# Shaping a minibinder against a Mucilaginibacter DUF1569 protein

The target is a DUF1569 domain-containing protein from Mucilaginibacter: MKSIFNTDNNAEIINRINQLSAISPAQWGSMDCAQMMAHCQLAMNMAFGNTKASRHWIGVLFGQIAKRRILKVKQLDRHMPAFVTLRVTDDCDFETEKRKFITIIQLALQKGEAGLVKYPHPYFGTFKSGEWAQLNWKHLDHHLRQFGA

The starting design is a 74-residue minibinder: SSEETRLNARLLDMLVEEADVDNPTERRDLEFVRRHRELFRRLRAGEFTPADQAELNREVRRFAAEEARRRAAQ

This is the structural model for those sequences.
Amino acid sequence: MKSIFNTDNNAEIINRINQLSAISPAQWGSMDCAQMMAHCQLAMNMAFGNTKASRHWIGVLFGQIAKRRILKVKQLDRHMPAFVTLRVTDDCDFETEKRKFITIIQLALQKGEAGLVKYPHPYFGTFKSGEWAQLNWKHLDHHLRQFGA
Amino acid sequence: SSEETRLNARLLDMLVEEADVDNPTERRDLEFVRRHRELFRRLRAGEFTPADQAELNREVRRFAAEEARRRAAQ
Repeated sequence: MKSIFNTDNNAEIINRINQLSAISPAQWGSMDCAQMMAHCQLAMNMAFGNTKASRHWIGVLFGQIAKRRILKVKQLDRHMPAFVTLRVTDDCDFETEKRKFITIIQLALQKGEAGLVKYPHPYFGTFKSGEWAQLNWKHLDHHLRQFGA
Repeated sequence: SSEETRLNARLLDMLVEEADVDNPTERRDLEFVRRHRELFRRLRAGEFTPADQAELNREVRRFAAEEARRRAAQ
């Protein structure tokens, strides 16, 4: 399984981000490309504890099922709804968000997998070793493919 | 909001379909959905009110407390 905590895989993500343009069309969903990059930053900030995250009722009921589903698939379902707490609806500046996105990906490599929070994910609950990194990779890959990268 | 309710309804349906009825924990999750089927019907139909959300939050907290007691008794 690929991981942004691997040097080569981290570089792959940055190269894919660099393929994006302000007018890259979404292949599914309602976000534009800048909003997608802001959305990915929100998810990563939550993963590293830069923003507070509390359990969602779906996660309390179905967290084990949700986790098993995301770990089972190679690629997230393009019809999977975005988590409400990570939605971006504001106008976003493409160049600003691209620079911030690349920065957070680079910082993740420096912090390593040990920098991920230990408390439960709002939806997926408590992760075992390596599971947070799998979610992170699948989420980034999903959204880059959403915009043709 | 109605968009958030729709997103939650779609996520609920995906997770219910994935549930393993042979897993006791996942079976209890399905039983919760069945026990509250009218509430979840309103969620799916876009008829979910703030009062419905408050009720769901209370029932989920009660369910979570029951699950925690089961784990502690193992």

The site centres on a helical stretch of the target, where hydrophobic Trp57, Ile58, Val60, Leu61, Phe62 and Ile65 lead to positively charged Arg68 and Arg69. Target loops add residues including His56, Met80 through Val84, Arg87 and Tyr123. All three binder helices reach this surface.

Every structure and outcome here is a computational prediction, and none comes from an assay. Each candidate makes substitutions in the parent sequence, the best binder so far, and is compared with it.

## Around the target's helical stretch

The first candidate is N8D + E26D. Binder Asn8, in helix 1, rests against target Ile58, while binder Glu26, in helix 2, touches target Ile65 and forms a salt bridge with Arg68. The pair is predicted to be advantageous and enters the parent sequence. The new Asp8 also reaches target Trp57, and Asp26 keeps the salt bridge with a shorter side chain. Either could be responsible.

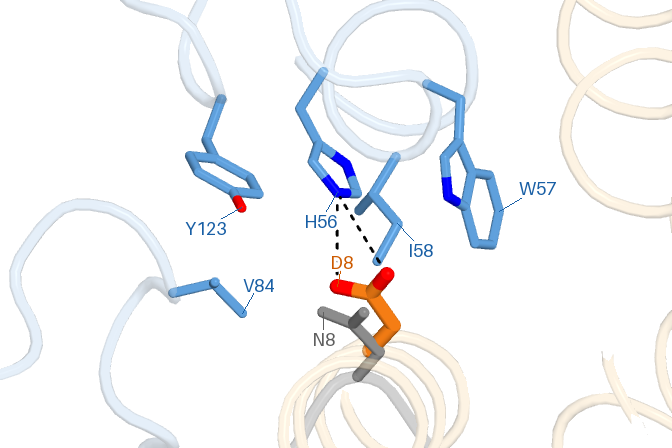
N8D near target His56, Trp57, Ile58, Val84 and Tyr123, with the old side chain gray, the new one orange and the target's residues blue. Throughout, dashed lines are the polar contacts of just the one model drawn; some don't hold up in repeat predictions, and the text doesn't count them.

A19W + D29F changes a binder loop alanine that grazes target Ile65 and a helix 2 aspartate lying against target Phe62. Predicted affinity falls sharply. Both new rings contact target Ile65, while binder Leu15 and Glu18 lose it, suggesting that the added bulk displaces existing packing.

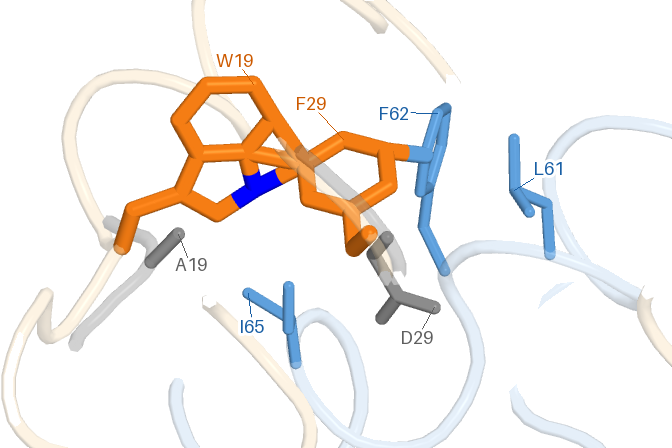
A19W + D29F beside target Leu61, Phe62 and Ile65.

Next is L15V + F40M. Binder Leu15, in helix 1, meets target Phe62, Ile65 and Ala66, and binder Phe40, in helix 2, meets target Trp57. The candidate underperforms in silico. Valine keeps the same partners, but methionine finds no steady contact. Shorter reach at one position or the missing ring at the other could explain the decline.

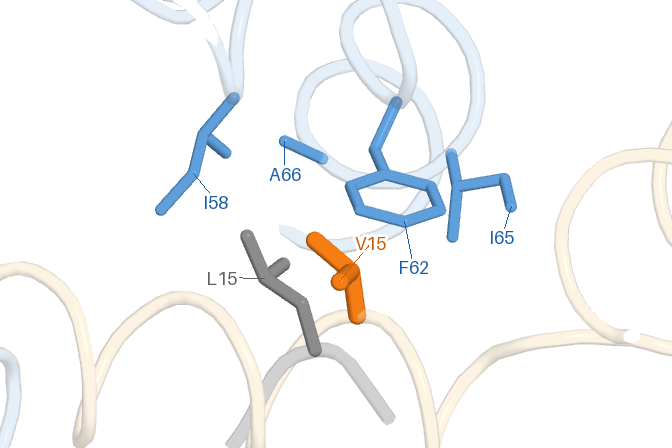
L15V among target Ile58, Phe62, Ile65 and Ala66.

L15Q + N23H replaces that same leucine, along with a binder loop asparagine at the edge of target Arg68. It is predicted to be severely damaging. Histidine settles against Arg68, while glutamine hydrogen-bonds to the backbone of target Ala66 and loses Ile65. A polar amide may be a poor trade for leucine on this greasy patch, though its effect is not isolated.

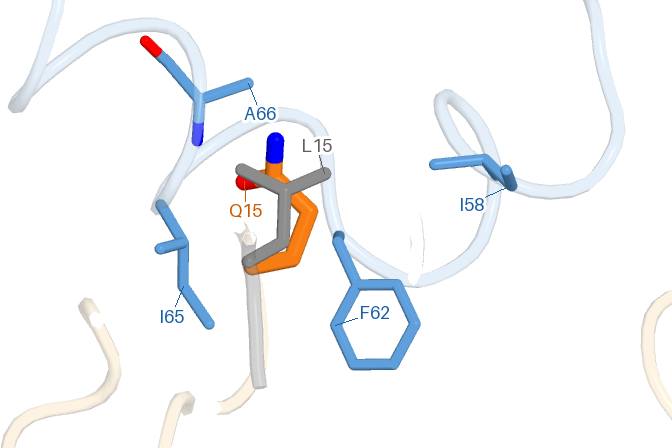
L15Q among target Ile58, Phe62, Ile65 and Ala66.

## Helix 1 and the target's loops

In E4D + V33H, the outgoing helix 1 glutamate touches target Val84 and the helix 2 valine touches target Phe62. Predicted affinity rises, and both substitutions are carried forward. Binder Asp4 adds a salt bridge to target Arg87, the histidine only brushes Phe62, and binder Leu12 gains contact with target Trp57. The charge pair is a plausible cause, but the histidine may contribute.

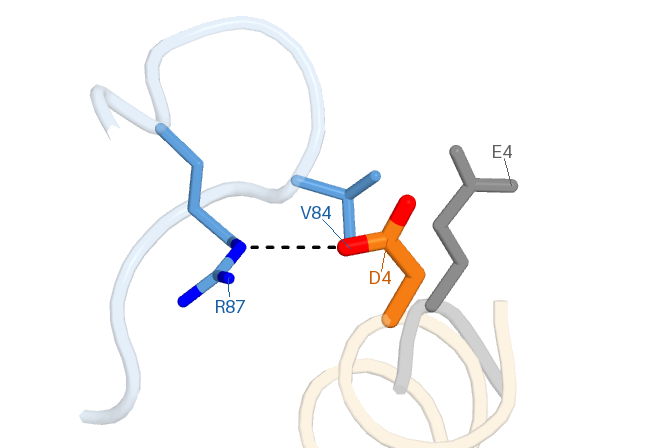
E4D beside target Val84 and Arg87.

E3D + D8S trims two helix 1 acids: Glu3, which leans on target Arg87, and Asp8, which contacts target Trp57 and Ile58. This is predicted to diminish binding. Both replacements make only glancing contact, so they may be too short to span the gap.

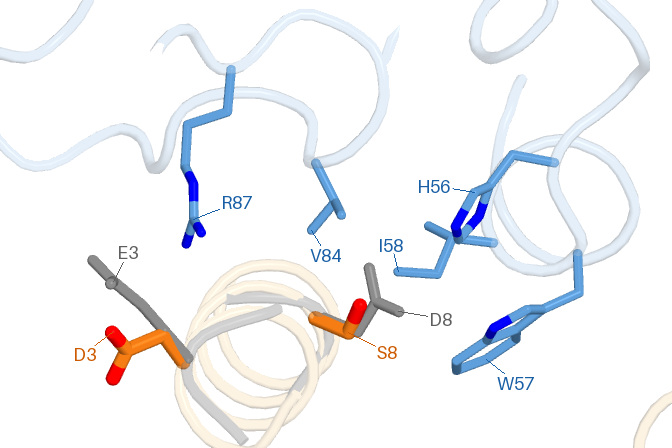
E3D + D8S with target His56, Trp57, Ile58, Val84 and Arg87.

L7Y puts a ring in place of the helix 1 leucine that sits against target Val84 and Arg87. Predicted affinity falls. Tyrosine keeps both partners, but binder Leu12 loses target Trp57 and binder Met14 loses target Arg69. The larger side chain perhaps nudges the helix out of position.

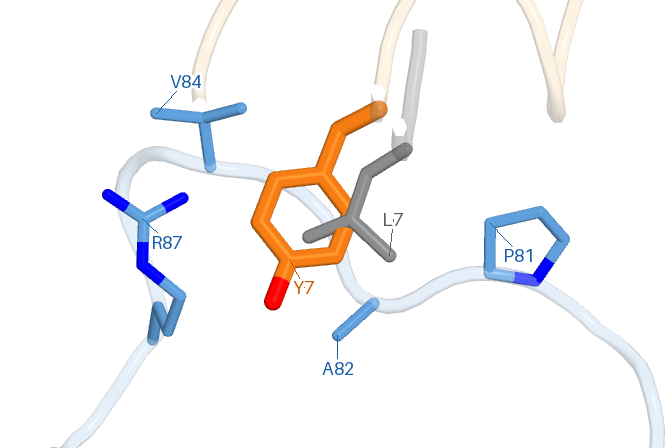
L7Y near target Pro81, Ala82, Val84 and Arg87.

L11Q + T25M follows. Binder Leu11 nestles among target Ile58, Pro81, Phe83 and Tyr123, while Thr25, in helix 2, touches target Gln64. The pair is predicted to be damaging. Glutamine hydrogen-bonds to target Tyr123 and the Ala82 backbone but loses Phe83, methionine has no stable partner, and helix 1 gives up contact with target Val84. The new bonds apparently do not repay the lost packing.

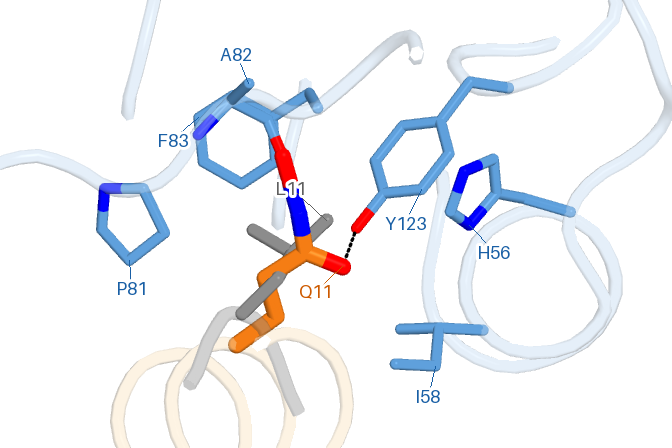
L11Q among target His56, Ile58, Pro81, Ala82, Phe83 and Tyr123.

## Helices 2 and 3 over the target's Trp57 to Phe62

L56S alters a helix 3 leucine that lies against target Trp57. The candidate underperforms badly in silico. Serine still touches the ring and binder Phe48 joins it, while binder Leu12 lets go. A small polar side chain probably leaves the hydrophobic cluster around the tryptophan poorly filled.

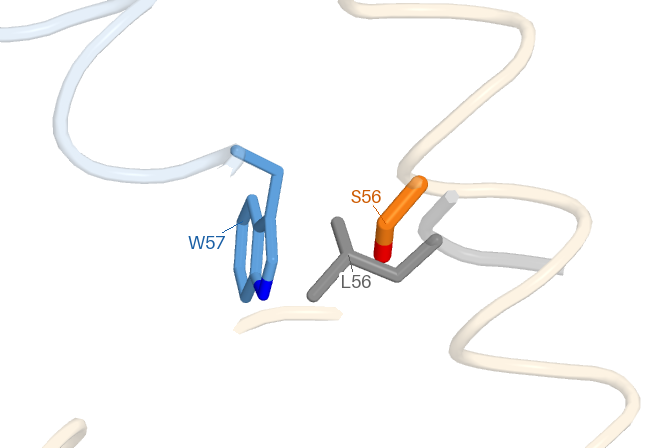
L56S beside target Trp57.

D29G removes the side chain of binder Asp29, which contacts target Phe62 and hydrogen-bonds to Gln64. It is predicted to boost binding and joins the parent sequence. Glycine only skims target Leu61 and Phe62, but binder Glu18 gains packing with target Arg69, and binder Phe63 with target Val60. Removing a charge beside hydrophobic residues, without adding bulk as phenylalanine does, may let the surfaces settle together.

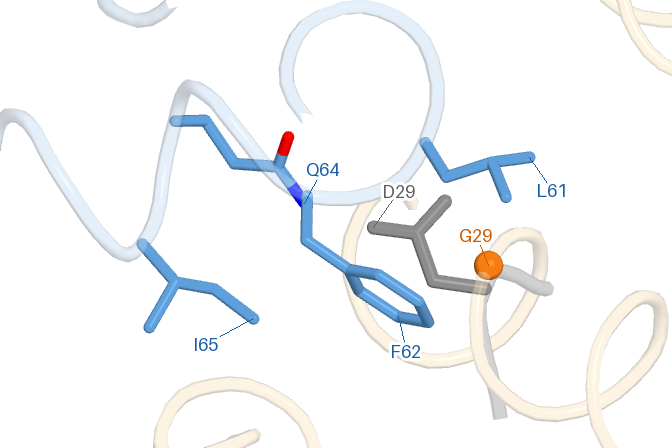
D29G near target Leu61, Phe62, Gln64 and Ile65.

L30E + F40W changes two helix 2 residues: Leu30, in faint contact with target Phe62, and Phe40, against target Trp57. Predicted affinity falls steeply. The binder cannot be placed reliably, so the new contacts are unknown. The added charge might disturb the binder's own core, or the larger ring might not fit.

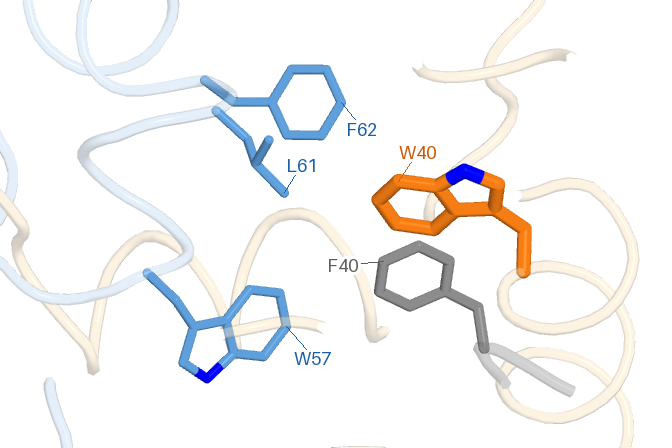
F40W overlaid on the parent's pose, with target Trp57, Leu61 and Phe62.

In helix 3, L56N + V60R replaces binder Leu56, against target Trp57, and binder Val60, against the target's Trp57, Val60 and Leu61. The combination is predicted to be highly damaging, and no dependable bound arrangement emerges. Both substitutions put polar groups into a hydrophobic cluster, where shedding their water is likely to be costly.

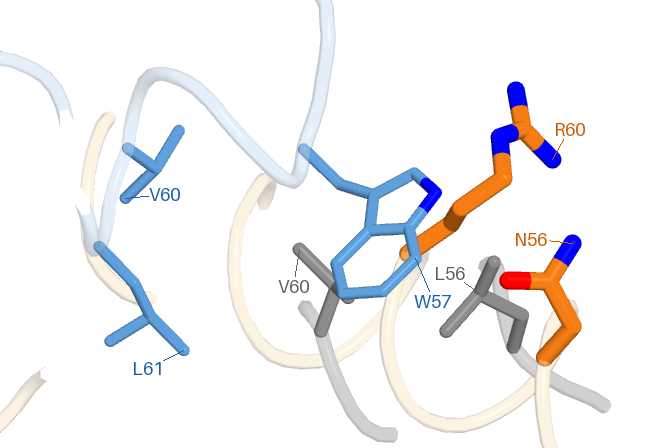
L56N + V60R with target Trp57, Val60 and Leu61.

## Near the target's Arg69

E18W + F32Y exchanges binder Glu18, salt-bridged to target Arg69, and binder Phe32, which rests on target Leu61. This is predicted to diminish binding greatly. Each new ring keeps its position's neighbour, but the salt bridge is gone, as is the hydrogen bond from binder Asp26 to target Gln64. The lost charge, a poorly accommodated tyrosine hydroxyl, or both could be at fault.

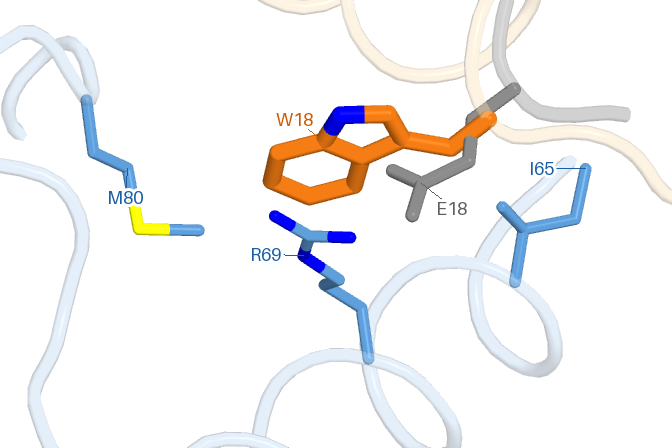
E18W near target Ile65, Arg69 and Met80.

M14R swaps out the helix 1 methionine that touches target Arg69, Met80 and Pro81. It is predicted to be tolerated, with about the same result, so the parent sequence keeps methionine. Arginine retains Met80 and Pro81, forms a salt bridge with target Asp77 and hydrogen-bonds to the backbone of target His79. Repulsion from nearby Arg69 may cancel those gains.

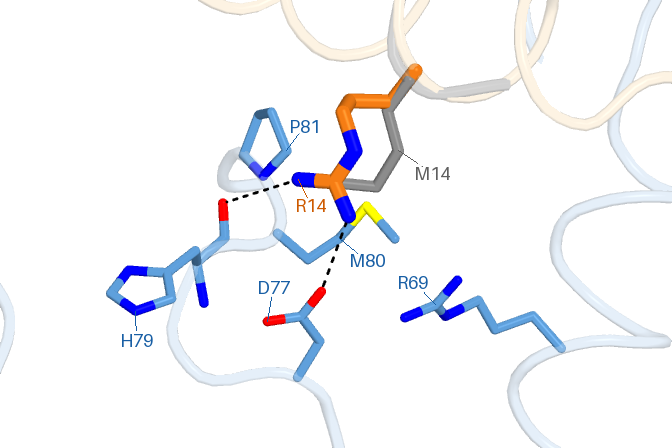
M14R among target Arg69, Asp77, His79, Met80 and Pro81.

## Along the target's Leu61 and Phe62

F63R replaces the helix 3 ring that covers target Val60 and Leu61. The candidate underperforms in silico. Arginine keeps both neighbours, and binder Glu67 gains a salt bridge to target Arg55, but binder Asp8 loses target His56 and Trp57, and binder Val60 loses Leu61. A charged side chain seems to seat the binder less well on this nonpolar surface.

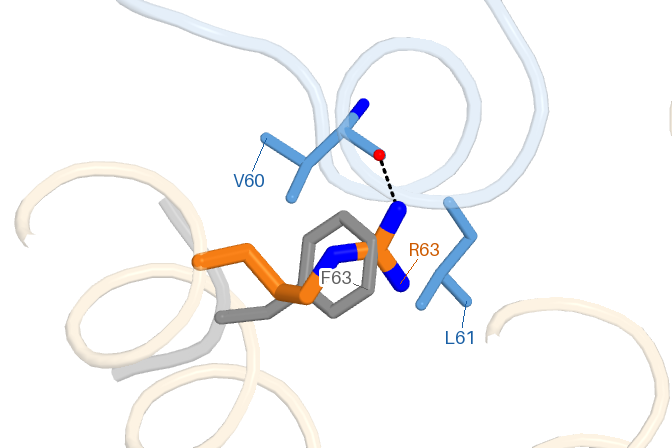
F63R with target Val60 and Leu61, the parent overlaid on the candidate's pose.

L15V now appears alone, shortening the binder leucine that meets target Phe62, Ile65 and Ala66. Predicted affinity falls. Those partners remain, but binder Leu7 loses target Arg87 and binder Phe63 loses target Val60. Valine probably fills the space less fully, and its branching next to the backbone is less suited to a helix.

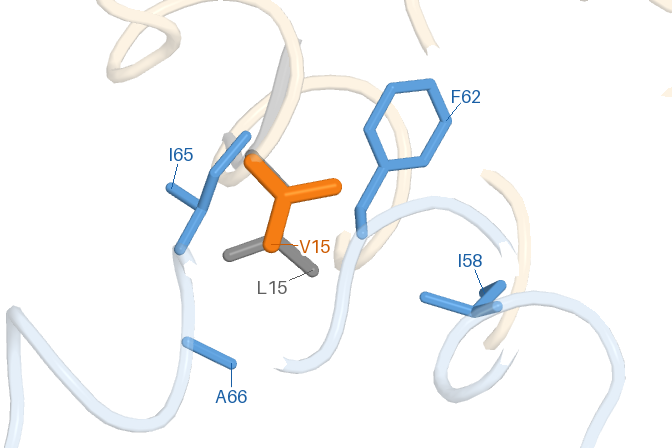
L15V beside target Ile58, Phe62, Ile65 and Ala66.

L30I + F63R changes binder Leu30, at the fringe of target Phe62, and binder Phe63, over target Val60 and Leu61. The pair is predicted to be damaging. Isoleucine stays peripheral, and arginine adds a hydrogen bond to the Leu61 backbone. The binder's far end gains contacts, while its Asp8 and Leu12 lose target Trp57. Given its result alone, F63R may account for the decline.

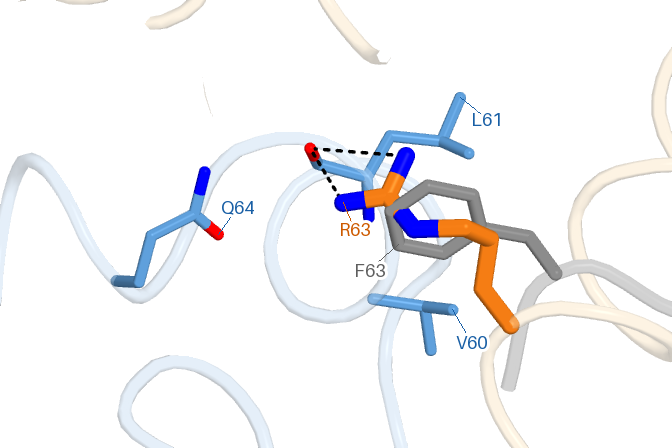
F63R with target Val60, Leu61 and Gln64, the parent overlaid on the candidate's pose.

F32Q substitutes an amide for the helix 2 ring lying against target Leu61. Predicted affinity falls a long way, and the binder's placement becomes uncertain. The phenylalanine likely supplies important hydrophobic packing, against the target and perhaps within the binder too.

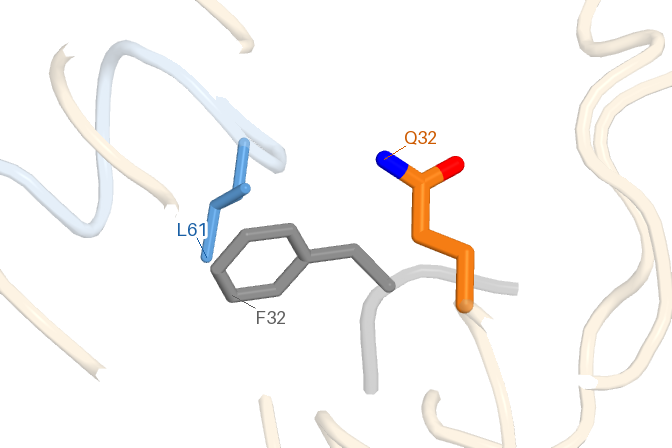
F32Q overlaid on the parent's pose, beside target Leu61.

## The whole interface

The best design carries E4D + N8D + E26D + D29G + V33H and far outperforms the start in silico, with a confidently predicted interface: SSEDTRLDARLLDMLVEEADVDNPTDRRGLEFHRRHRELFRRLRAGEFTPADQAELNREVRRFAAEEARRRAAQ

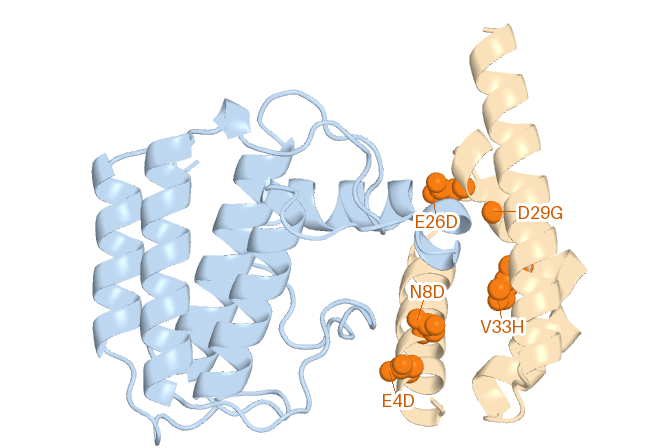
The final complex, with the target pale blue, the binder pale orange and the side chains that differ from the start as orange spheres.

The predictions favor a hydrophobic centre. Binder Phe40, Leu43, Leu56 and Val60 gather around target Trp57, and binder Phe32 and Phe63 cover target Leu61. On helix 1, Leu15 fits against target Phe62 and Ile65, while Leu7 and Leu11 meet the target's loops. Single substitutions support leucine at binder positions 7, 15 and 56 and phenylalanine at 32 and 63, with the largest predicted losses coming from polar residues at 32 and 56.

At the rim, the predictions favor acids: binder Asp4, Asp8, Glu18 and Asp26 face target Arg87, His56, Arg69 and Arg68 respectively, though this evidence comes from paired substitutions. Binder position 29 does best with glycine among the residues tried, and position 14 accepts methionine or arginine.

They disfavor polar or charged replacements in the hydrophobic centre, even those that add hydrogen bonds, and every candidate that introduces a larger aromatic side chain (Phe, Tyr or Trp) underperforms in silico.